# Substitutions in a minibinder against a GIY-YIG domain-containing protein

The target was a GIY-YIG domain-containing protein, possibly just one domain of it. Its site combined a helical stretch of charged, aliphatic and aromatic side chains with neighbouring polar loops.

Target sequence: MDLRNYGFVKVGRWKLNENIKSGIDFELMDFKEERVIYAFVVDGETKYIGICESSKRTLEDRMIKFKYSQGGGTNKRIADEIKKCLENGKTVEIFALKLELVVQYKGLEVDLIRGLEYPLIEKLDPEWNIMKN

Starting binder, 78 residues: NKEEEEEILKKVEQLKKDAKYILGNKVSSDSIEDLISQYYDLLDKYEDEKFDSEKLLDAMIELRYLFKELIEKMKKLQ

Predicted structure:
Amino acid sequence: MDLRNYGFVKVGRWKLNENIKSGIDFELMDFKEERVIYAFVVDGETKYIGICESSKRTLEDRMIKFKYSQGGGTNKRIADEIKKCLENGKTVEIFALKLELVVQYKGLEVDLIRGLEYPLIEKLDPEWNIMKN
Amino acid sequence: NKEEEEEILKKVEQLKKDAKYILGNKVSSDSIEDLISQYYDLLDKYEDEKFDSEKLLDAMIELRYLFKELIEKMKKLQ
């Protein structure tokens, strides 16, 4: 799996839960409080790449937004994709990459998490990431 | 923008009031899910606008504490 080559580790999974409006819940065994690049992996295939956009947002914060997603935006669309996979008996695993490297360009700190999102999406071409061409 | 700051602060105070009520009473899980969704929408707006207001910052800190408690309550119910 290409994700491990980039330093991602398995940190959790999604599961069905009929007591939740979205129908899904998550378990995180690691990185709950970390700012990460994360991925959703369905039966070994990377389906989605996302990030914690803010330095104040954690992996758990981001998963909670999918869990309690409402409306017709990206969060709801991805939550629906997760639910469909789980209803069809597939696994949906959560992988995450924590970056501790600090990079500067002439005194300007580079946000690697934001900077690596699109290169990873281009490299892995995950089905649930919508790209305009 | 002073008008946007006041609008966000009013929403923050309303969410704080709603969260305190839920923490002190038995409320349906649907109502709590709706409130958590509203909280994260507000948090997104707050972080995007990059306000420079100590009053709003203090209010947001209290709100985050209350919603951390509320989310833990929901985990036990679900």
């Amino acid at each position: 799996m290409d994700l491990r080559n980039y330093g991602f580790v398995k940190v959790g999974r999604w599961k069905l839960n009929e007591n939740i409006k979205s129908g899904i819940d998550f378990e995180l065994m690691d990185f709950k409080e970390e700012r990460v690049i994360y991925a959703f992996v369905v039966d070994g295939e990377t389906k989605y790449i996302g990030i914690c956009e803010s330095s104040k947002r954690t992996l758990e914060d981001r998963m909670i937004k999918f869990k309690y997603s409402q409306g017709g935006g990206t969060n709801k669309r991805i939550a629906d994709e997760i639910k469909k996979c789980l209803e069809n008996g597939k696994t949906v695993e959560i992988f995450a990459l924590k970056l501790e490297l600090v990079v500067q360009y002439k005194g300007l700190e580079v946000d690697l998490i934001r900077g690596l999102e699109y290169p990873l999406i281009e490299k892995l071409d995950p089905e649930w990431n919508i790209m305009k061409n | 923008n002073k008008e946007e700051e006041e609008e966000i602060l009013k929403k923050v105070e309303q969410l704080k009031k709603d969260a305190k009520y839920i923490l002190g009473n038995k409320v349906s899980s649907d109502s709590i899910e709706d409130l958590i969704s509203q909280y994260y929408d507000l948090l997104d707006k707050y972080e995007d606008e990059k306000f420079d207001s100590e009053k709003l910052l203090d209010a947001m800190i209290e709100l985050r504490y209350l919603f951390k408690e509320l989310i833990e309550k929901m985990k036990k119910l679900q």

All structures and binding outcomes here came from a prediction model, and none was measured. Each trial was compared with the parent, meaning the best design up to that point. Residues belong to the binder unless assigned to the target.

## Trial 1: Ser29Thr, Glu33Asp, Tyr40Ala, Glu47Ser

On helix 2, Ser29 grazed target Asn19, while Glu33 lay against target Ile20, Lys21 and Tyr68 and hydrogen-bonded to that lysine's backbone. Tyr40 hydrogen-bonded to target Asp61 and covered target Ile64 and Lys65. Glu47 engaged target Ser54 and Arg57.

The predicted annotation was strongly affinity-reducing. No reliable pose emerged, plausibly because several anchoring side chains shrank at once.

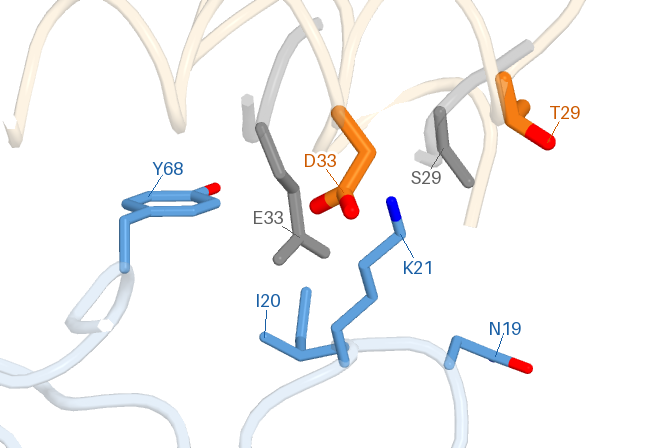
Glu33Asp and Ser29Thr near target Asn19, Ile20, Lys21 and Tyr68, with old side chains gray, new ones orange and target residues blue. Dashes in these pictures mark polar contacts in a single prediction; a bond that most other predictions lack is treated as absent in the text.

## Trial 2: Glu47Asp, Glu54Lys, Met74His

Glu47 hydrogen-bonded to target Ser54 and salt-bridged to target Arg57. On helix 3, Glu54 had no steady contact and Met74 brushed target Tyr68.

This set helped predicted binding and became the parent. Asp47 kept the bridge, and His74 both packed against and hydrogen-bonded to target Tyr68. A polar ring may suit that tyrosine, though its effect was not isolated and Gln78 lost its own hydrogen bond there.

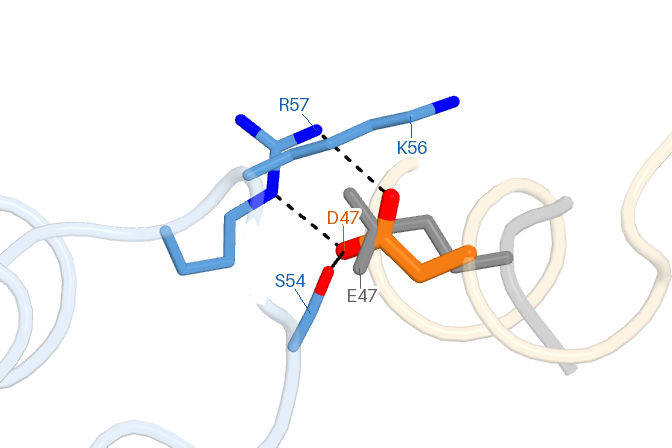
Glu47Asp with target Ser54, Lys56 and Arg57.

## Trial 3: Tyr40Arg, Leu43Met, Gln78Arg

Tyr40 covered the target helix, Leu43 leaned on target Arg57, and the terminal Gln78 touched target Ile20.

Following these substitutions, the binder was expected to bind far less tightly. Its placement became uncertain. Arginine at 40 could pair with target Asp61, but would probably replace the ring poorly and repel target Lys65.

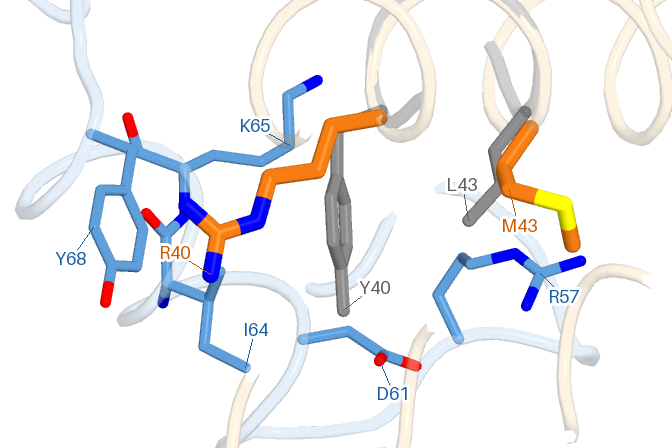
Tyr40Arg and Leu43Met, overlaid on the parent's pose, with target Arg57, Asp61, Ile64, Lys65 and Tyr68.

## Trial 4: Asp30Gln, Asp44Glu, Asp47Glu

Along helix 2, Asp30 skimmed target Lys21, Asp44 paired with target Lys65, and Asp47 met target Ser54 and Arg57.

The computed verdict was strongly affinity-reducing. Both salt bridges survived, although position 47 left target Ser54. Such modest contact changes did not explain so large a drop.

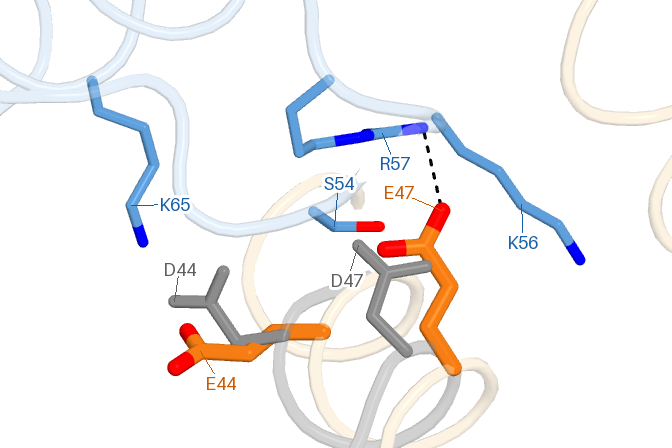
Asp47Glu and Asp44Glu with target Ser54, Lys56, Arg57 and Lys65.

## Trial 5: Asn1Gly, Ser37Ala, Tyr46Glu, Leu57Asp

Ser37 rested on target Gln70 and Tyr46 grazed target Lys56. Asn1 and Leu57 made no lasting contact.

The combination hurt predicted binding. Ala37 kept its packing, Glu46 bridged to target Lys56 and Arg57, and Asp57 also reached that lysine, while Asp47 lost target Ser54. Exposed salt bridges compete with water, which may be why adding them was not enough.

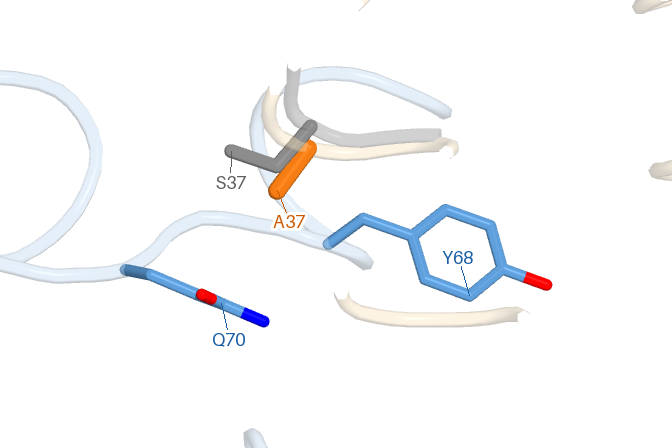
Ser37Ala with target Tyr68 and Gln70.

## Trial 6: Ser29Ala, Asp34Tyr, Ser37Thr, Gln78Met

Asp34, on helix 2, salt-bridged to target Lys21 and hydrogen-bonded to target Gln70, where Ser37 also packed. Ser29 brushed target Asn19, and Gln78 touched target Ile20.

Afterwards, modelled binding was much weaker. Met78 packed against target Asn19 and Ile20, but Tyr34 found no partner, Thr37 made only glancing contact, and Glu33 lost packing on target Ile20 and Lys21. This end of the helix had apparently loosened.

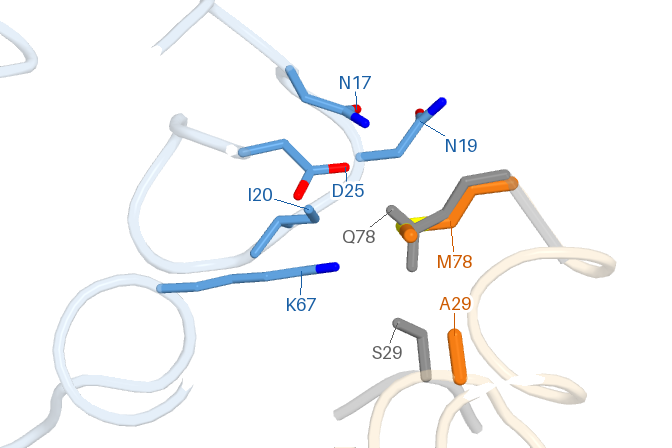
Gln78Met and Ser29Ala with target Asn17, Asn19, Ile20, Asp25 and Lys67.

## Trial 7: Glu33Ala, Asp34Met, Tyr40Lys

Glu33 and Asp34 both held target Lys21, and Tyr40 bonded to target Asp61.

The prediction marked this set as severely affinity-reducing. The model could not place the binder confidently. Alanine and methionine cannot reproduce those polar bonds, and lysine lacks tyrosine's flat surface, so any of them could have contributed.

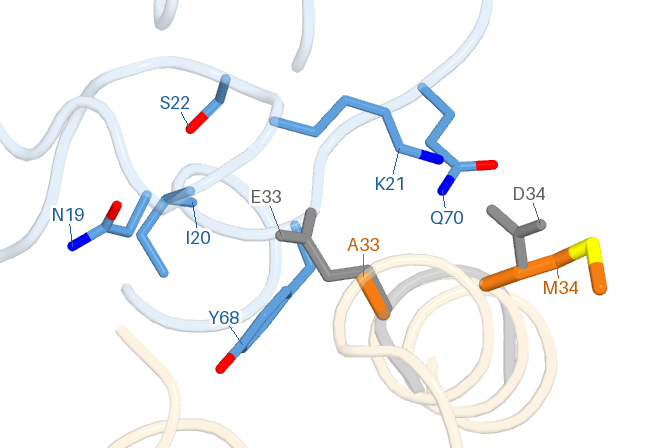
Glu33Ala and Asp34Met, overlaid on the parent's pose, with target Asn19, Ile20, Lys21, Ser22, Tyr68 and Gln70.

## Trial 8: Asp34Asn, Leu57Asp, Leu63Ala

Asp34 linked target Lys21 and Gln70. Neither helix 3 leucine touched the target steadily.

These changes helped predicted binding and were carried forward. Asn34 hydrogen-bonded to both partners, suggesting that a small polar group could serve without a charge. Asp57 and Ala63 made no steady contacts, leaving the source of the gain unclear.

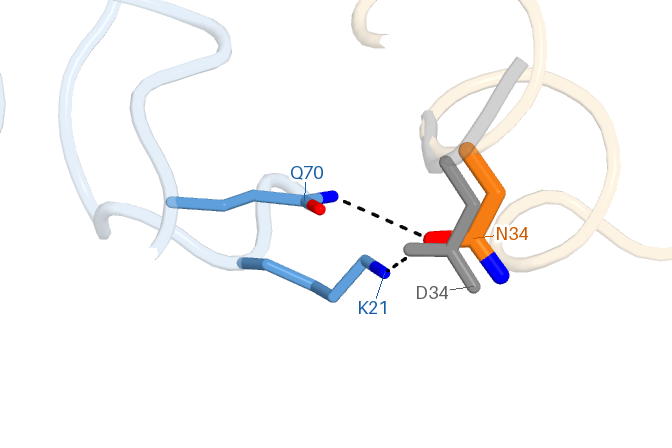
Asp34Asn with target Lys21 and Gln70.

## Trial 9: Ile22Val, Ser53Asp, Arg64Tyr

Ile22 on helix 1 and Ser53 in a loop had no steady partners. Arg64, on helix 3, only grazed target Glu33.

With these substitutions, the binder was expected to hold less tightly. Tyr64 packed against and hydrogen-bonded to target Asp61, but Asn34 and Ser37 lost target Gln70, and Asp30 lost a bridge to target Lys21. Those losses may have outweighed the contacts gained.

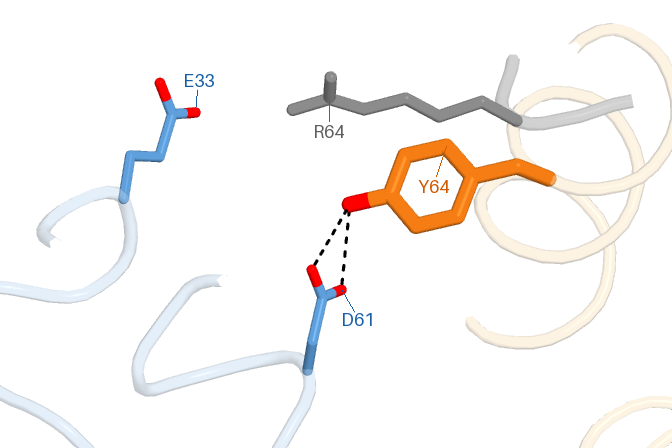
Arg64Tyr with target Glu33 and Asp61.

## Trial 10: Glu33Ala, Ile36Trp, Lys68Tyr

Glu33 and its helix 2 neighbour Ile36 both lay against target Tyr68. Lys68, on helix 3, paired with target Glu33.

The computed effect was strongly affinity-reducing. No dependable pose remained. Alanine gave up the glutamate's reach, tryptophan may have crowded the target tyrosine, and position 68 lost its charge.

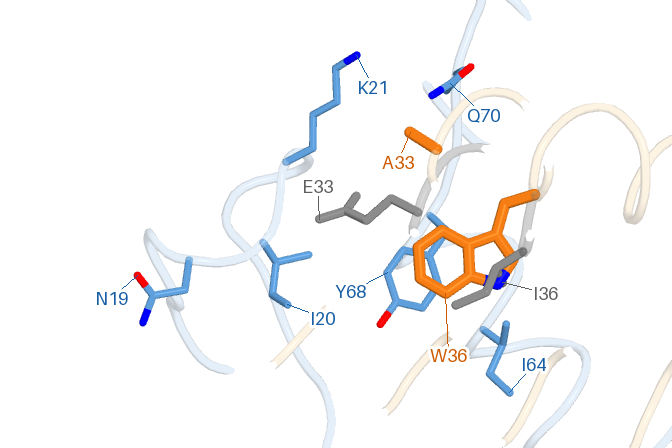
Glu33Ala and Ile36Trp with target Asn19, Ile20, Lys21, Ile64, Tyr68 and Gln70.

## Trial 11: Ile36Val, Tyr40Asn, Asp47Asn

Ile36 touched target Tyr68, Tyr40 spanned target Asp61, Ile64 and Lys65, and Asp47 bridged to target Arg57.

This trio badly hurt predicted binding. The pose was unresolved, perhaps because smaller side chains left packing gaps just as the acid at 47 was neutralized.

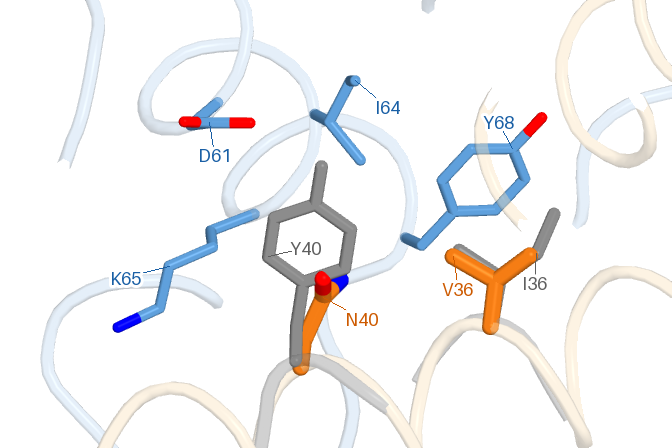
Tyr40Asn and Ile36Val, overlaid on the parent's pose, with target Asp61, Ile64, Lys65 and Tyr68.

## Trial 12: Glu33Asp, Ile36Val, Tyr40Glu, Ile71Thr

Glu33 and Ile36 contacted target Tyr68, while Tyr40 and Ile71, from helix 3, shared target Ile64.

Following the changes, expected binding was far weaker. Again no trustworthy pose appeared. The set removed nonpolar surface and put an acid where it would face target Asp61, both plausible liabilities.

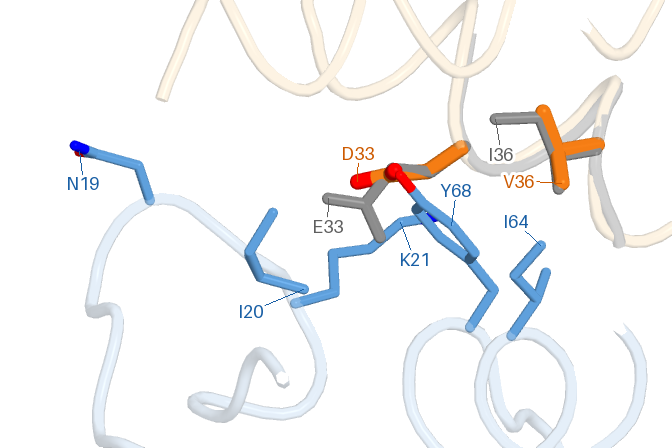
Glu33Asp and Ile36Val, overlaid on the parent's pose, with target Asn19, Ile20, Lys21, Ile64 and Tyr68.

## Trial 13: Gly24Asn, Ser37Ala, Ile61Ser, Arg64Tyr

Gly24 and Ile61 had no steady contacts, Ser37 sat against target Gln70, and Arg64 skimmed target Glu33.

The predicted annotation was affinity-enhancing, making this the parent. Ala37 retained its packing, Tyr64 hydrogen-bonded to target Asp61, and Lys68 gained bridges to target Glu60 and Asp61. Ser37Ala and Arg64Tyr had each appeared in a losing set, so context probably mattered. Here the acidic patch was engaged without giving up target Gln70.

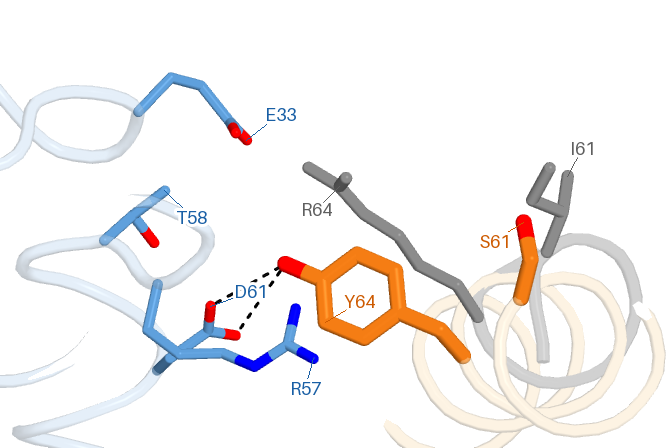
Arg64Tyr and Ile61Ser with target Glu33, Arg57, Thr58 and Asp61.

## Trial 14: Asp47Phe, Tyr64Phe, Lys68Leu

Asp47 paired with target Arg57, Tyr64 bonded to target Asp61, and Lys68 bridged to target Glu60 and Asp61.

These substitutions greatly hurt modelled binding. Phe47 packed against target Lys56 and Arg57, but Phe64 and Leu68 lost contact, as did Ile71, and Tyr40's hydrogen bond vanished. Nonpolar groups seemed poor partners for these charged patches.

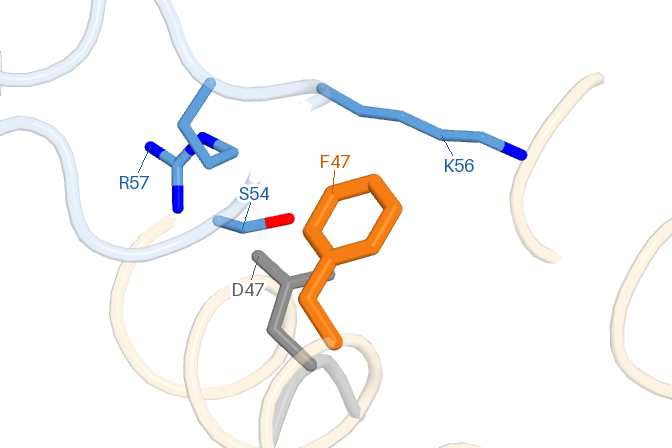
Asp47Phe with target Ser54, Lys56 and Arg57.

## Trial 15: Glu33Arg, Leu43Ala, Lys68Ala

Glu33 bonded to the backbone of target Lys21, Leu43 packed against target Arg57, and Lys68 held the target's acidic pair.

The resulting binder was predicted to bind much less tightly. It had no convincing pose. Arginine at 33 might repel target Lys21, while the alanines removed packing and charge pairing.

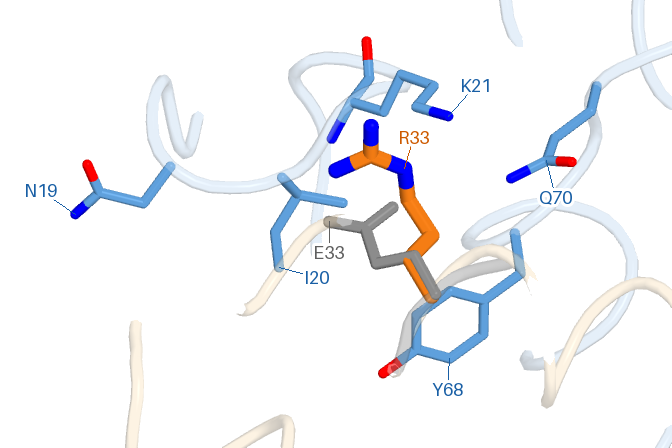
Glu33Arg, overlaid on the parent's pose, with target Asn19, Ile20, Lys21, Tyr68 and Gln70.

## Trial 16: Glu33Asp, Tyr46Arg, Tyr64Arg, Lys68Leu

Glu33 reached target Ile20, Lys21 and Tyr68, and Tyr46 brushed target Lys56 and Arg57. Tyr64 and Lys68 converged on target Asp61.

The model rated the set strongly affinity-reducing. Asp33 kept the backbone bond but missed target Ile20. Arg64 bridged to target Asp61, yet Leu68 could not, and Tyr40 lost its hydrogen bond there. Disruption of that network was a likely contributor.

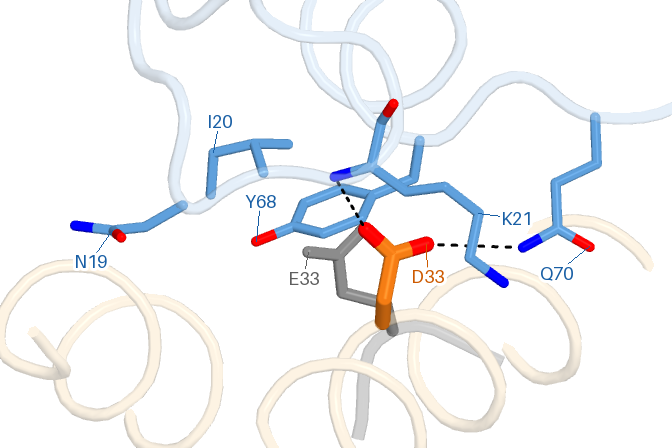
Glu33Asp with target Asn19, Ile20, Lys21, Tyr68 and Gln70.

## Trial 17: Ile71Val, His74Phe, Lys75Ala

Late in helix 3, Ile71 touched target Ile64, His74 hydrogen-bonded to target Tyr68, and Lys75 sat near the like-charged target Lys32.

The changes hurt predicted binding substantially. Val71 and Phe74 still packed and the like-charge contact disappeared, but the hydrogen bonds from positions 74 and 40 were gone. Packing alone was apparently insufficient.

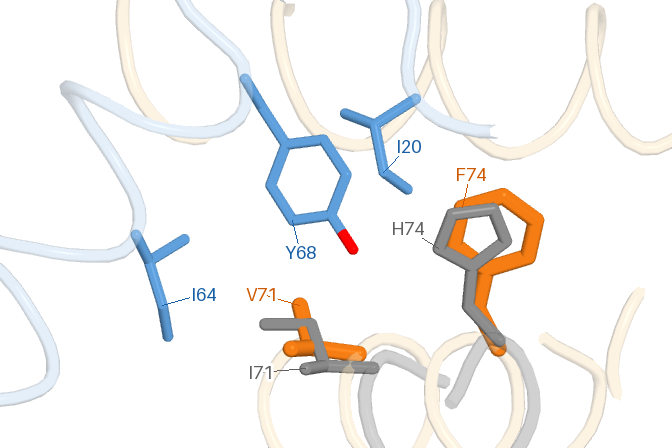
His74Phe and Ile71Val with target Ile20, Ile64 and Tyr68.

## Trial 18: Ile36Leu, Leu43Glu, Tyr64Arg

Ile36 lay against target Tyr68, Leu43 against target Arg57, and Tyr64 against target Asp61.

Following this set, the binder was expected to bind less tightly. Leu36 kept its contact, Glu43 bridged to target Arg57 and Lys65, and Arg64 paired with target Asp61. However, Arg64 also approached target Arg57, Tyr40 left target Asp61, and Asn34 lost target Gln70, probably offsetting the gains.

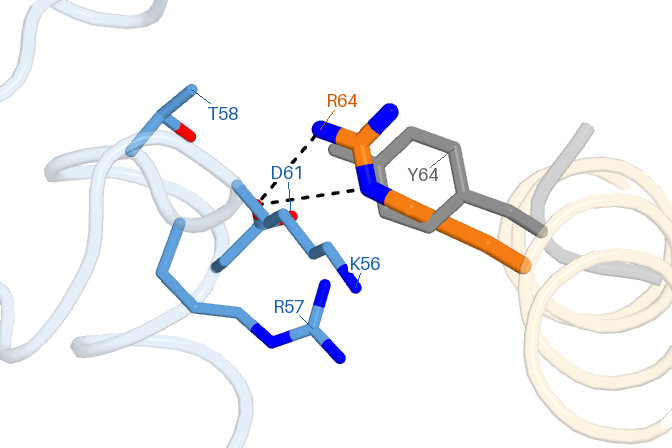
Tyr64Arg with target Lys56, Arg57, Thr58 and Asp61.

## What this target wants from a binder

The best design came from trial 13 and carried the substitutions of trials 2, 8 and 13. It was predicted to bind far better than the start, with a confidently modelled interface.

Final sequence: NKEEEEEILKKVEQLKKDAKYILNNKVSSDSIENLIAQYYDLLDKYDDEKFDSKKLDDAMSEAYYLFKELIEKHKKLQ

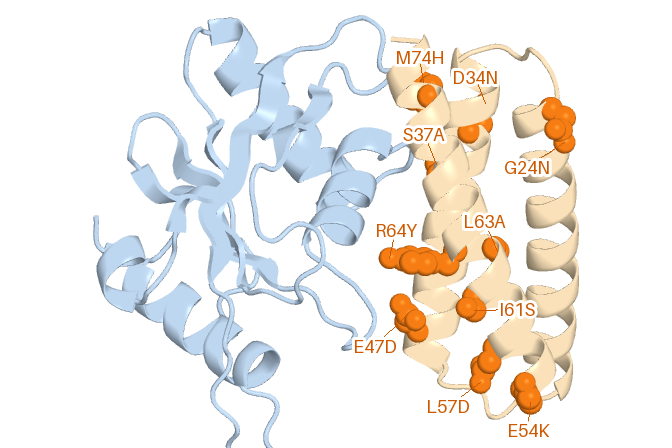
The final complex, with the target pale blue, the binder pale orange and side chains that differ from the start as orange spheres.

Since substitutions always came in groups, individual preferences remain inferences. The predictions favored Tyr40 lying across target Asp61, Ile64 and Lys65, and Glu33 reaching target Ile20, Lys21 and Tyr68. Every set that replaced either fared far worse. Aliphatic Ile36, Leu43 and Ile71 supplied the surrounding packing.

Around these, the predictions favored short acids at 30, 44 and 47, facing target Lys21, Lys65 and Arg57 respectively, with a small hydrogen-bonding residue at 34 and a small side chain at 37 beside target Gln70. On helix 3, they favored Tyr64 and Lys68 at the target's acidic patch and His74 against target Tyr68.

They disfavored shrinking the central side chains, replacing polar partners with nonpolar ones, and adding salt bridges at the expense of existing contacts, especially the hydrogen bond from Tyr40 to target Asp61.